Reading a minibinder interface, change by change

The target is a CAP domain-containing protein from Streptomyces, possibly a single domain of it: MSAVNRHRARAGCPPVAGRRALHRAARGHSAYLSRIGRLSHRGRDGSSPWGRVQATGYRPGPVGENVVAGPAGPRQAVRSWMRSAPHRAVILNCRYTHAGVGVVRGRGGPWWTLVMASGRRG

The starting design is a 71-residue minibinder: MKTEKEINKVLNEVLSDKFGISGPGPEPWPRPGAREMYEEILKELKKRLDPESFKKIEKKVKKDYEEFLKQ

Co-folded model of the target and the binder:
């Protein structure tokens, strides 16, 4: 979270807060990516990032997801995303208020998933 | 030509598949964050839509990108 929030602060965005539900969604997706051995935003049974977040019981608005394989640690994973304009756009979308991260080891890994979501006051 | 609702569904599938950007309904628009996103979106839409449907959504995608550039 701190690497993500450091970049967001420099861009003028509010920080995101971690959420257990988002961490579960992110880790579950990384486990799936590790099993299939490739990066994808489609999950088990063709699920979307929004669908995976909704399935946790979190009530999402818009969802953004970044994935990467290889970085040994969280700072390296975030740096990799920040070097790519599409992935950077997800991190720097100021509308997101919550995030979760998951990492799973395995062949071709580690497999990283960052999930960002906008919170909703009920 | 597809309906606007059907066209938006295809756009949402492209955003989700290519960029991991998805939402609760047919109109949750992530802003394109970069020229590369804009170009890939149009490329995928052209592959998935008939020419008339593509022209309709191309205008919307261009407008969203132009609004992004003003920020």
């Amino acid at each position: 979270m701190s690497a993500v929030n450091r970049h967001r602060a420099r861009a003028g965005c509010p920080p995101v807060a971690g959420r257990r539900a988002l961490h579960r969604a992110a880790r579950g997706h990384s486990a799936y990516l590790s099993r299939i051995g490739r990066l994808s935003h489609r999950g088990r049974d063709g699920s979307s990032p929004w669908g995976r977040v909704q399935a946790t019981g979190y009530r999402p608005g818009p969802v953004g997801e970044n994935v990467v394989a290889g970085p040994a640690g969280p700072r390296q994973a975030v740096r990799s995303w920040m070097r790519s304009a599409p992935h950077r756009a997800v991190i720097l979308n100021c509308r997101y208020t919550h995030a979760g991260v998951g990492v799973v080891r395995g062949r071709g890994g580690p497999w990283w998933t960052l999930v960002m979501a906008s919170g909703r006051r009920g | 030509m597809k309906t606007e609702k059907e066209i938006n569904k295809v756009l949402n599938e492209v955003l989700s598949d290519k960029f991991g950007i998805s939402g609760p309904g047919p109109e949750p628009w992530p802003r394109p964050g970069a020229r590369e996103m804009y170009e890939e979106i149009l490329k995928e839409l052209k592959k998935r839509l008939d020419p008339e449907s593509f022209k309709k959504i191309e205008k919307k995608v261009k407008k969203d990108y132009e609004e992004f550039l003003k920020q």

The site spans helices, strands and loops of the target. The binder's first helix places Asp17 against target Arg42 and Phe19 against target Pro86. The following binder loop hydrogen bonds to target Glu65, Val63 and Trp50, and rests on Trp50 and Gly61.

All structures and outcomes here are computed, with binding judged from models of the complex and never measured. Each candidate alters the incumbent, the best design so far, and is compared with it. Changes always refer to binder residues.

Problem. Phe19, in the binder's first helix, packs against target Pro86. How would you characterise the binding outcome of F19Y?

Solution. Predicted binding is impaired. The candidate has no reliable pose, so its contacts cannot be read. Tyrosine adds only a hydroxyl, which suggests that this spot prefers a wholly nonpolar ring.

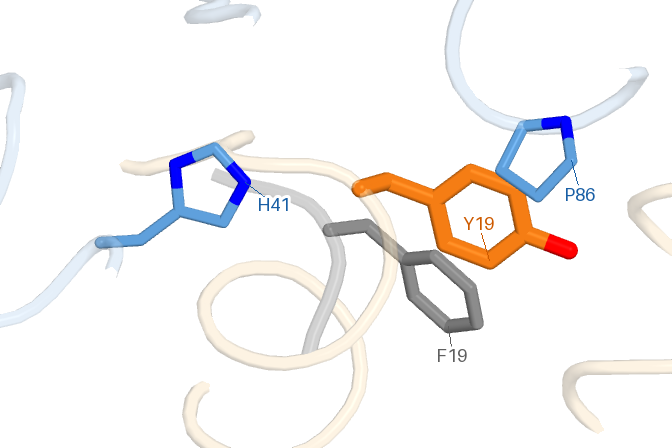
F19Y beside target His41 and Pro86, with the old side chain gray, the new one orange and target residues blue. Dashes in these pictures mark polar contacts in a single prediction; a bond that most other predictions lack is treated as absent in the text.

Problem. Gly20, in the binder's loop, makes a backbone-to-backbone hydrogen bond with target Glu65. What consequence does G20S have for binding?

Solution. Binding is predicted to become much weaker, and the model cannot place the binder with confidence. Glycine may be needed for a close approach to the target strand, or for a backbone shape that other residues adopt poorly.

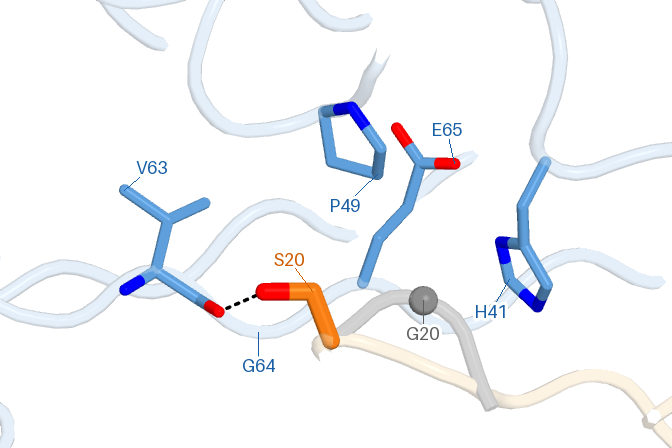
G20S with target His41, Pro49, Val63, Gly64 and Glu65.

Problem. Binder Asp17 forms a salt bridge with target Arg42, and Pro24 in the loop lies against target Trp50 and Gly61. Does D17P+P24G weaken or strengthen the grip?

Solution. It weakens the predicted grip and leaves the pose uncertain. Proline removes a charge and can disrupt a helix, while glycine removes a packing ring and loosens the loop. Either could be responsible.

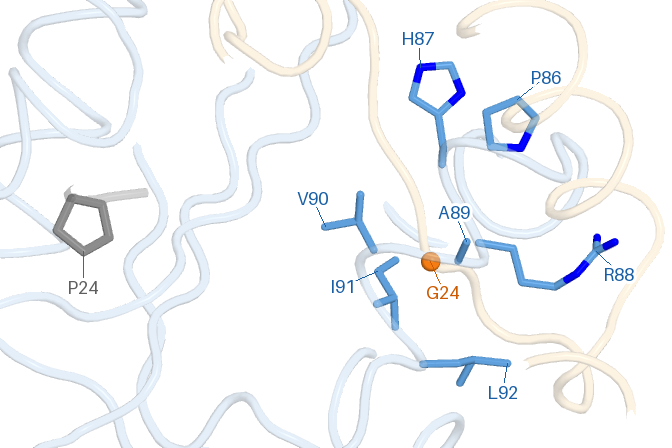
P24G, with the candidate overlaid on the incumbent's pose, and target residues Pro86 through Leu92.

Problem. Return to binder Phe19 and its contact with target Pro86. Is F19R predicted to improve on the incumbent?

Solution. No, it is a step backward, with no dependable pose. A flexible, charged side chain is probably a poor substitute for a flat hydrophobic face against proline.

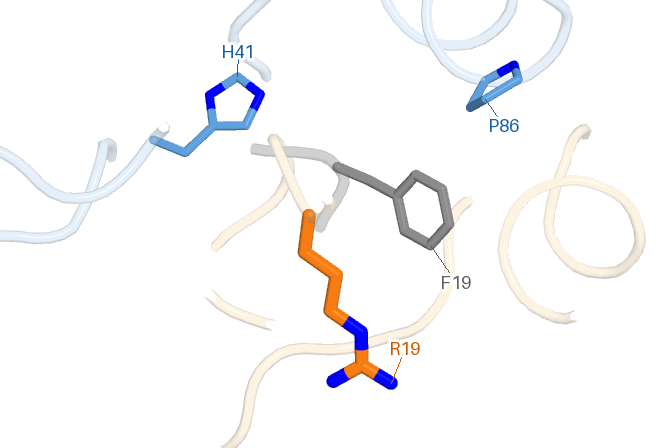
F19R with target His41 and Pro86.

Problem. Histidine would keep an aromatic ring where binder Phe19 meets target Pro86. Is F19H likely to harm binding?

Solution. Yes, the predicted harm is large, and no convincing pose emerges. Aromaticity alone seems insufficient: tyrosine, arginine and histidine all bring polar groups, and all fall short of phenylalanine.

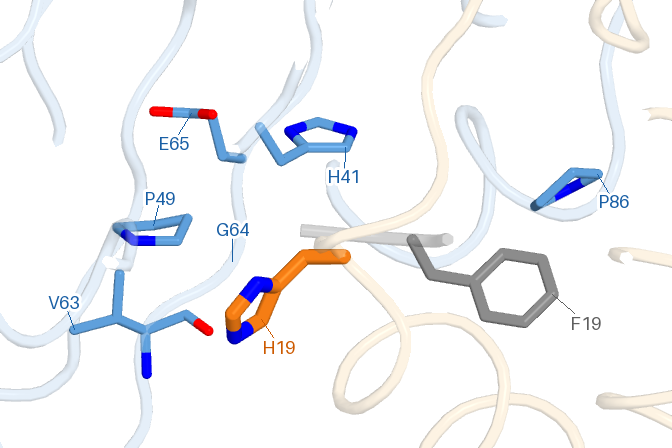
F19H with target His41, Pro49, Val63, Gly64, Glu65 and Pro86.

Problem. Ile21 in the binder's loop grazes target Val63 and Gly64, while Glu36 in its second helix grazes target Ala85 and Pro86. How would you rate I21M+E36M?

Solution. Most likely harmful to predicted binding, with the binder's placement in doubt. Such light contacts do not explain the loss. Branched isoleucine may help shape the loop, but the effects of the changes cannot be separated.

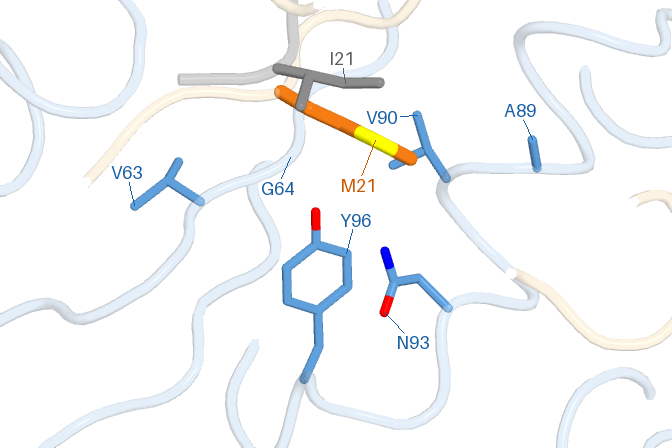
I21M with target Val63, Gly64, Ala89, Val90, Asn93 and Tyr96.

Problem. Arg31, in the binder's loop, has no consistent contact with the target. How would you characterise the outcome of R31K?

Solution. Predicted binding improves, and this candidate becomes the incumbent. Lys31 makes no stable contact either, but neighbouring Pro30 now packs against target Pro62. The benefit may be indirect, with the loop settling differently around a slimmer side chain of the same charge.

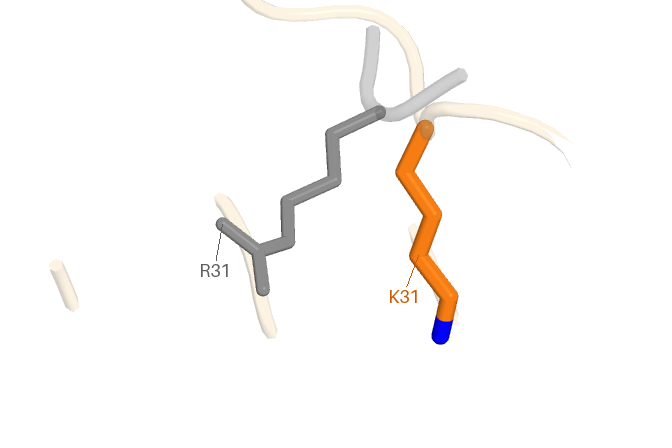
R31K, with no target residue near enough to be drawn.

Problem. Binder Asp17 pairs with target Arg42, and Pro32 in the loop has no lasting target contact. What consequence does D17W+P32S have for binding?

Solution. Predicted binding becomes much stronger, and both changes are carried forward. Trp17 trades the salt bridge for packing against target His41, Arg42, Ser47 and Ser48, while Ser32 brushes target Ala11 and Leu92.

The pose also shifts. Binder Ile21 now packs on target Val90, and binder Glu27 rests against target Arg95 and makes a backbone hydrogen bond to Asn93. Binder Pro30 leaves target Pro62, and binder Ala34 leaves target Ala85. The broad indole plausibly covers its patch better than aspartate, and losing a proline may let the loop rearrange, but neither change can be credited alone.

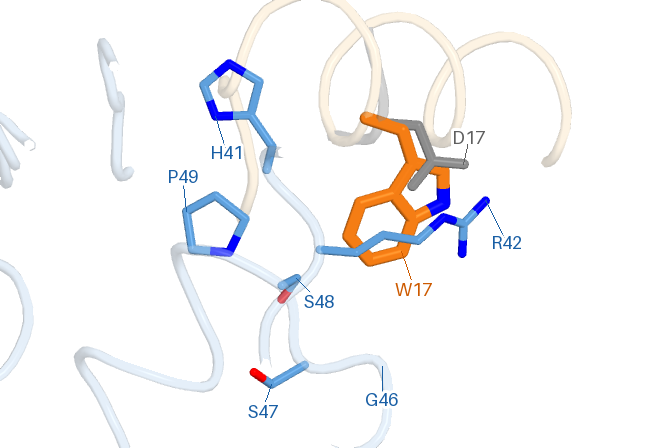
D17W with target His41, Arg42, Gly46, Ser47, Ser48 and Pro49.

Problem. Lys18, in the binder's first helix, only skims target His41. Does K18L weaken or strengthen the grip?

Solution. The modelled grip weakens. Leu18 skims His41 just as lightly, and binder Ile21 loses its packing on target Val90. The added hydrophobic surface apparently finds nothing to cover, though the local contacts do not explain the loss farther along.

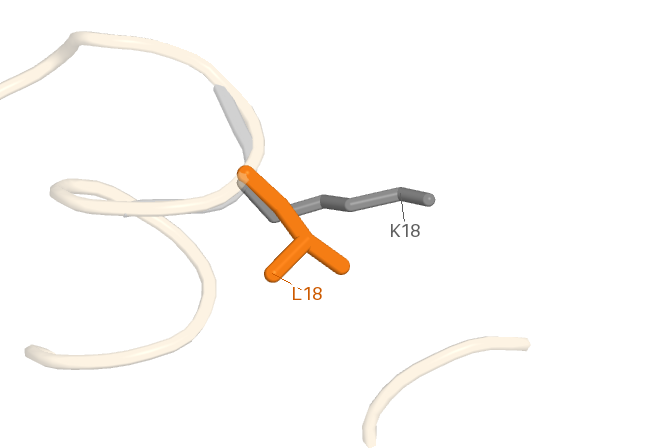
K18L, with no target residue within drawing range.

Problem. Glu36, in the binder's second helix, now lightly touches target Ala85. Is E36Y predicted to improve on the incumbent?

Solution. No, it is a large step backward. Tyr36 does pack on target Ala85 and Pro86, but binder Ile21, Lys31 and Met37 lose their packing on target Val90, Ala11 and Pro86, respectively. The bulky ring may prop the binder away from the surface, so that a local gain costs contacts elsewhere.

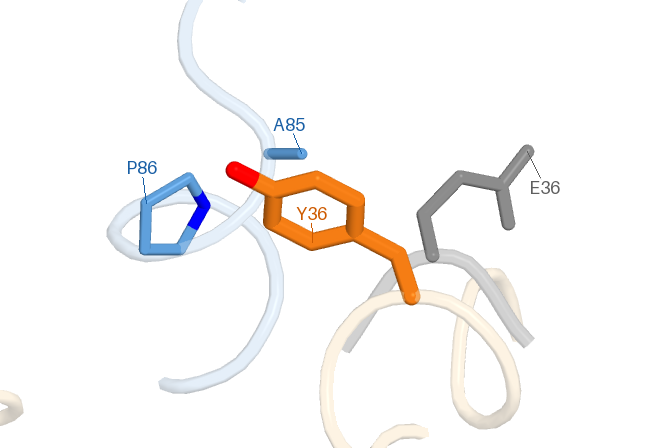
E36Y with target Ala85 and Pro86.

Problem. Ser16, in the binder's first helix, brushes target His41, Ser48 and Pro49. Is S16R likely to harm binding?

Solution. No, it is predicted to help, and this candidate becomes the incumbent. Arg16 packs against target Ser48. No salt bridge appears, so the likely advantage is reach, with a long side chain turning a glancing touch into a firmer contact.

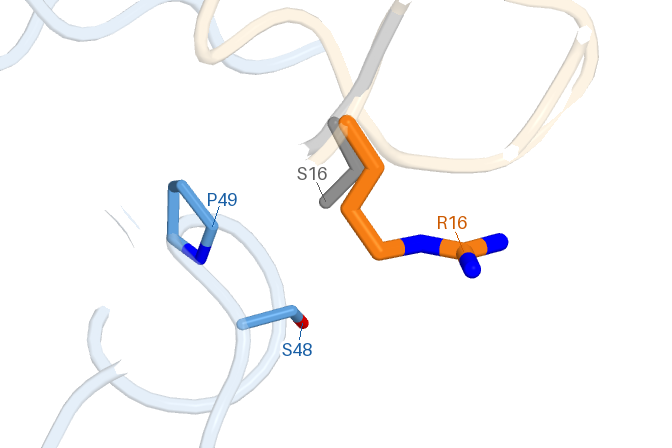
S16R with target Ser48 and Pro49.

Problem. In the incumbent, Lys31 packs on target Ala11, Cys13 and Cys94 and shares a backbone hydrogen bond with target Leu92. Glu40, in the binder's second helix, packs on target Pro86. How would you rate K31L+E40D?

Solution. Most likely very harmful, by prediction. Leu31 keeps the hydrogen bond and the cysteine contacts but meets target Gly12 instead of Ala11. Asp40 only grazes target Ala85 and Pro86, while binder Glu36 gains packing on Ala85. Both new side chains are shorter, so lost reach is a plausible cause, although the blame cannot be divided.

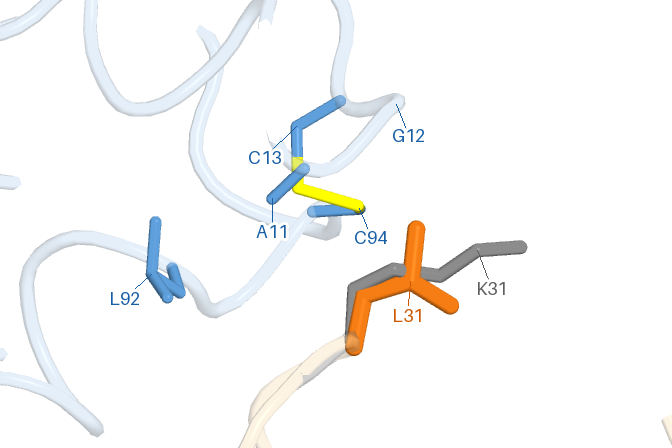
K31L with target Ala11, Gly12, Cys13, Leu92 and Cys94.

Problem. Binder Trp17 covers target His41, Arg42, Ser47 and Ser48. Ser22, in the loop, hydrogen bonds to the backbone of target Trp50 and pairs backbone to backbone with target Val63. How would you characterise the outcome of W17E+S22T?

Solution. Predicted binding is severely impaired, with no trustworthy pose. Glutamate could in principle pair with Arg42, but it gives up the indole's surface. Threonine keeps a hydroxyl, yet its methyl may crowd the target backbone. Either or both could matter.

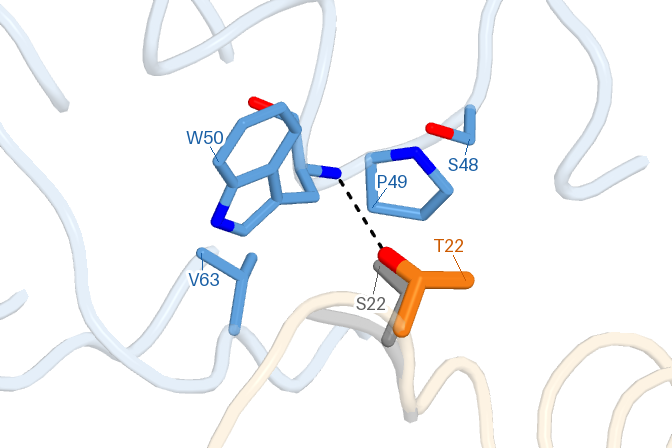
S22T with target Ser48, Pro49, Trp50 and Val63.

Problem. Binder Ser22 bonds to target Trp50 and Val63, and Pro28, farther along the loop, lightly touches target Ala89 and Asn93. What consequence does S22R+P28G have for binding?

Solution. Binding is expected to become far weaker, and the pose is unresolved. Arginine may be too large for serine's place, and glycine may slacken the loop. Both candidates that replace Ser22 fare badly, but each carries a second change.

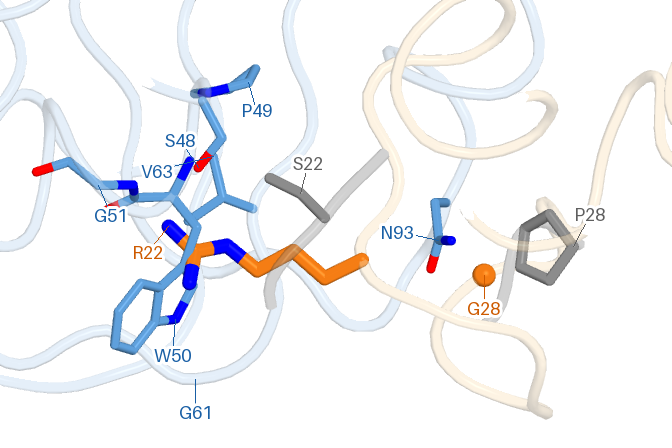
S22R+P28G overlaid on the incumbent's pose, with target Ser48, Pro49, Trp50, Gly51, Gly61, Val63 and Asn93.

Problem. Binder Trp17 lies on target His41, Arg42, Ser47 and Ser48, and Phe19 on target Pro86. Does W17V+F19L weaken or strengthen the grip?

Solution. It greatly weakens the predicted grip, and no firm pose is found. Both replacements are hydrophobic but smaller and without rings, which suggests that size and shape matter at one or both positions.

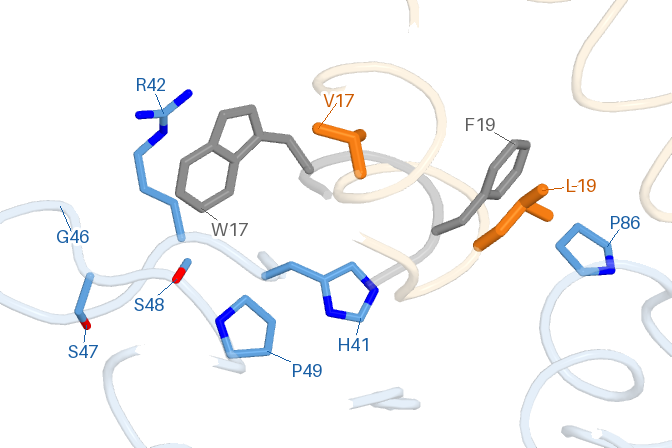
W17V+F19L overlaid on the incumbent's pose, with target His41, Arg42, Gly46, Ser47, Ser48, Pro49 and Pro86.

Problem. Pro26, in the binder's loop, makes a glancing contact with target Arg95. Is P26Y predicted to improve on the incumbent?

Solution. No, they are roughly equal, and the incumbent stays. Tyr26 brushes target Pro62 and Arg95, while binder Glu27 loses its packing on Arg95. The position seems to have room for a large ring without offering it much to hold.

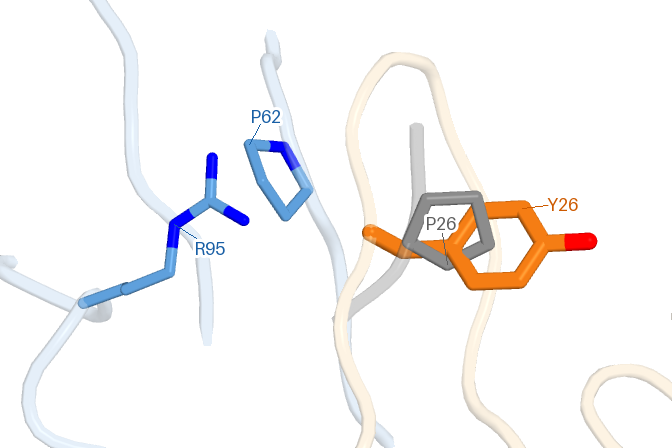
P26Y with target Pro62 and Arg95.

Problem. Binder Gly20 still makes its backbone hydrogen bond with target Glu65. Is G20D likely to harm binding?

Solution. Yes, the predicted loss is large, and the binder has no assured placement. Repulsion from Glu65 may contribute, but neutral serine also fares badly here, so the simpler inference is that a side chain is poorly tolerated.

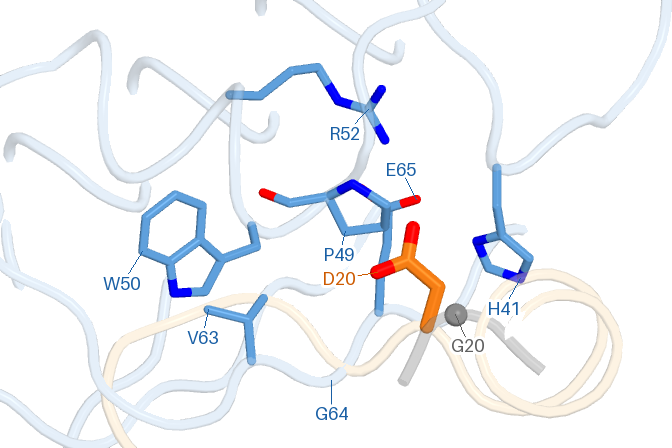
G20D overlaid on the incumbent's pose, with target His41, Pro49, Trp50, Arg52, Val63, Gly64 and Glu65.

The best design overall carries S16R+D17W+R31K+P32S. It has a confidently modelled interface and is predicted to bind far better than the starting design: MKTEKEINKVLNEVLRWKFGISGPGPEPWPKSGAREMYEEILKELKKRLDPESFKKIEKKVKKDYEEFLKQ

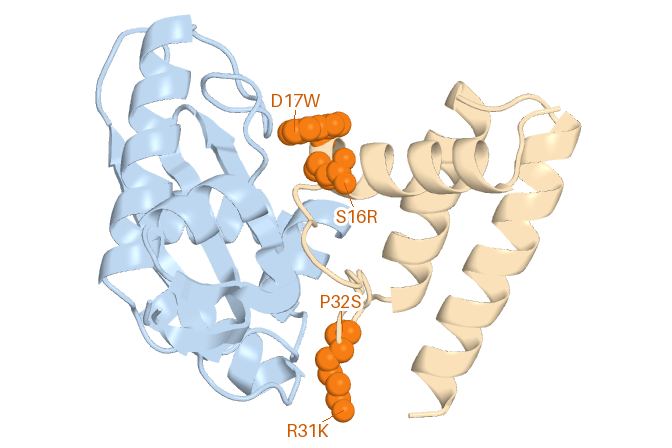
The final complex, with the target pale blue, the binder pale orange and side chains that differ from the start as orange spheres.

What does this target want from a binder? On the first helix, the predictions favor a long side chain at 16 reaching target Ser48, and phenylalanine at 19 against target Pro86. They also favor the broad ring of Trp17 over target His41, Arg42, Ser47 and Ser48, though it is only tested alongside other changes.

In the loop, they favor glycine at 20 beside target Glu65 and, less certainly, small Ser22 bonding to target Trp50 and Val63. Binder Ile21 supplies nonpolar packing on target Val90, as Pro24 does on Trp50 and Gly61, and Pro30 on Ala89 and Leu92. Target Arg95 takes a backbone hydrogen bond from binder Gly25 and a salt bridge from Glu27, which also bonds to target Asn93. The long chain of Lys31 lies on target Ala11, Cys13 and Cys94. From the second helix, Met37 and Glu40 reach target Pro86.

The predictions disfavor polar groups at 19, side chains at 20, leucine at 18 and a bulky ring at 36. Paired changes also caution against shrinking 17, 19, 31 or 40 and against enlarging 22. Added bulk is favored only where it leaves the surrounding interface well seated.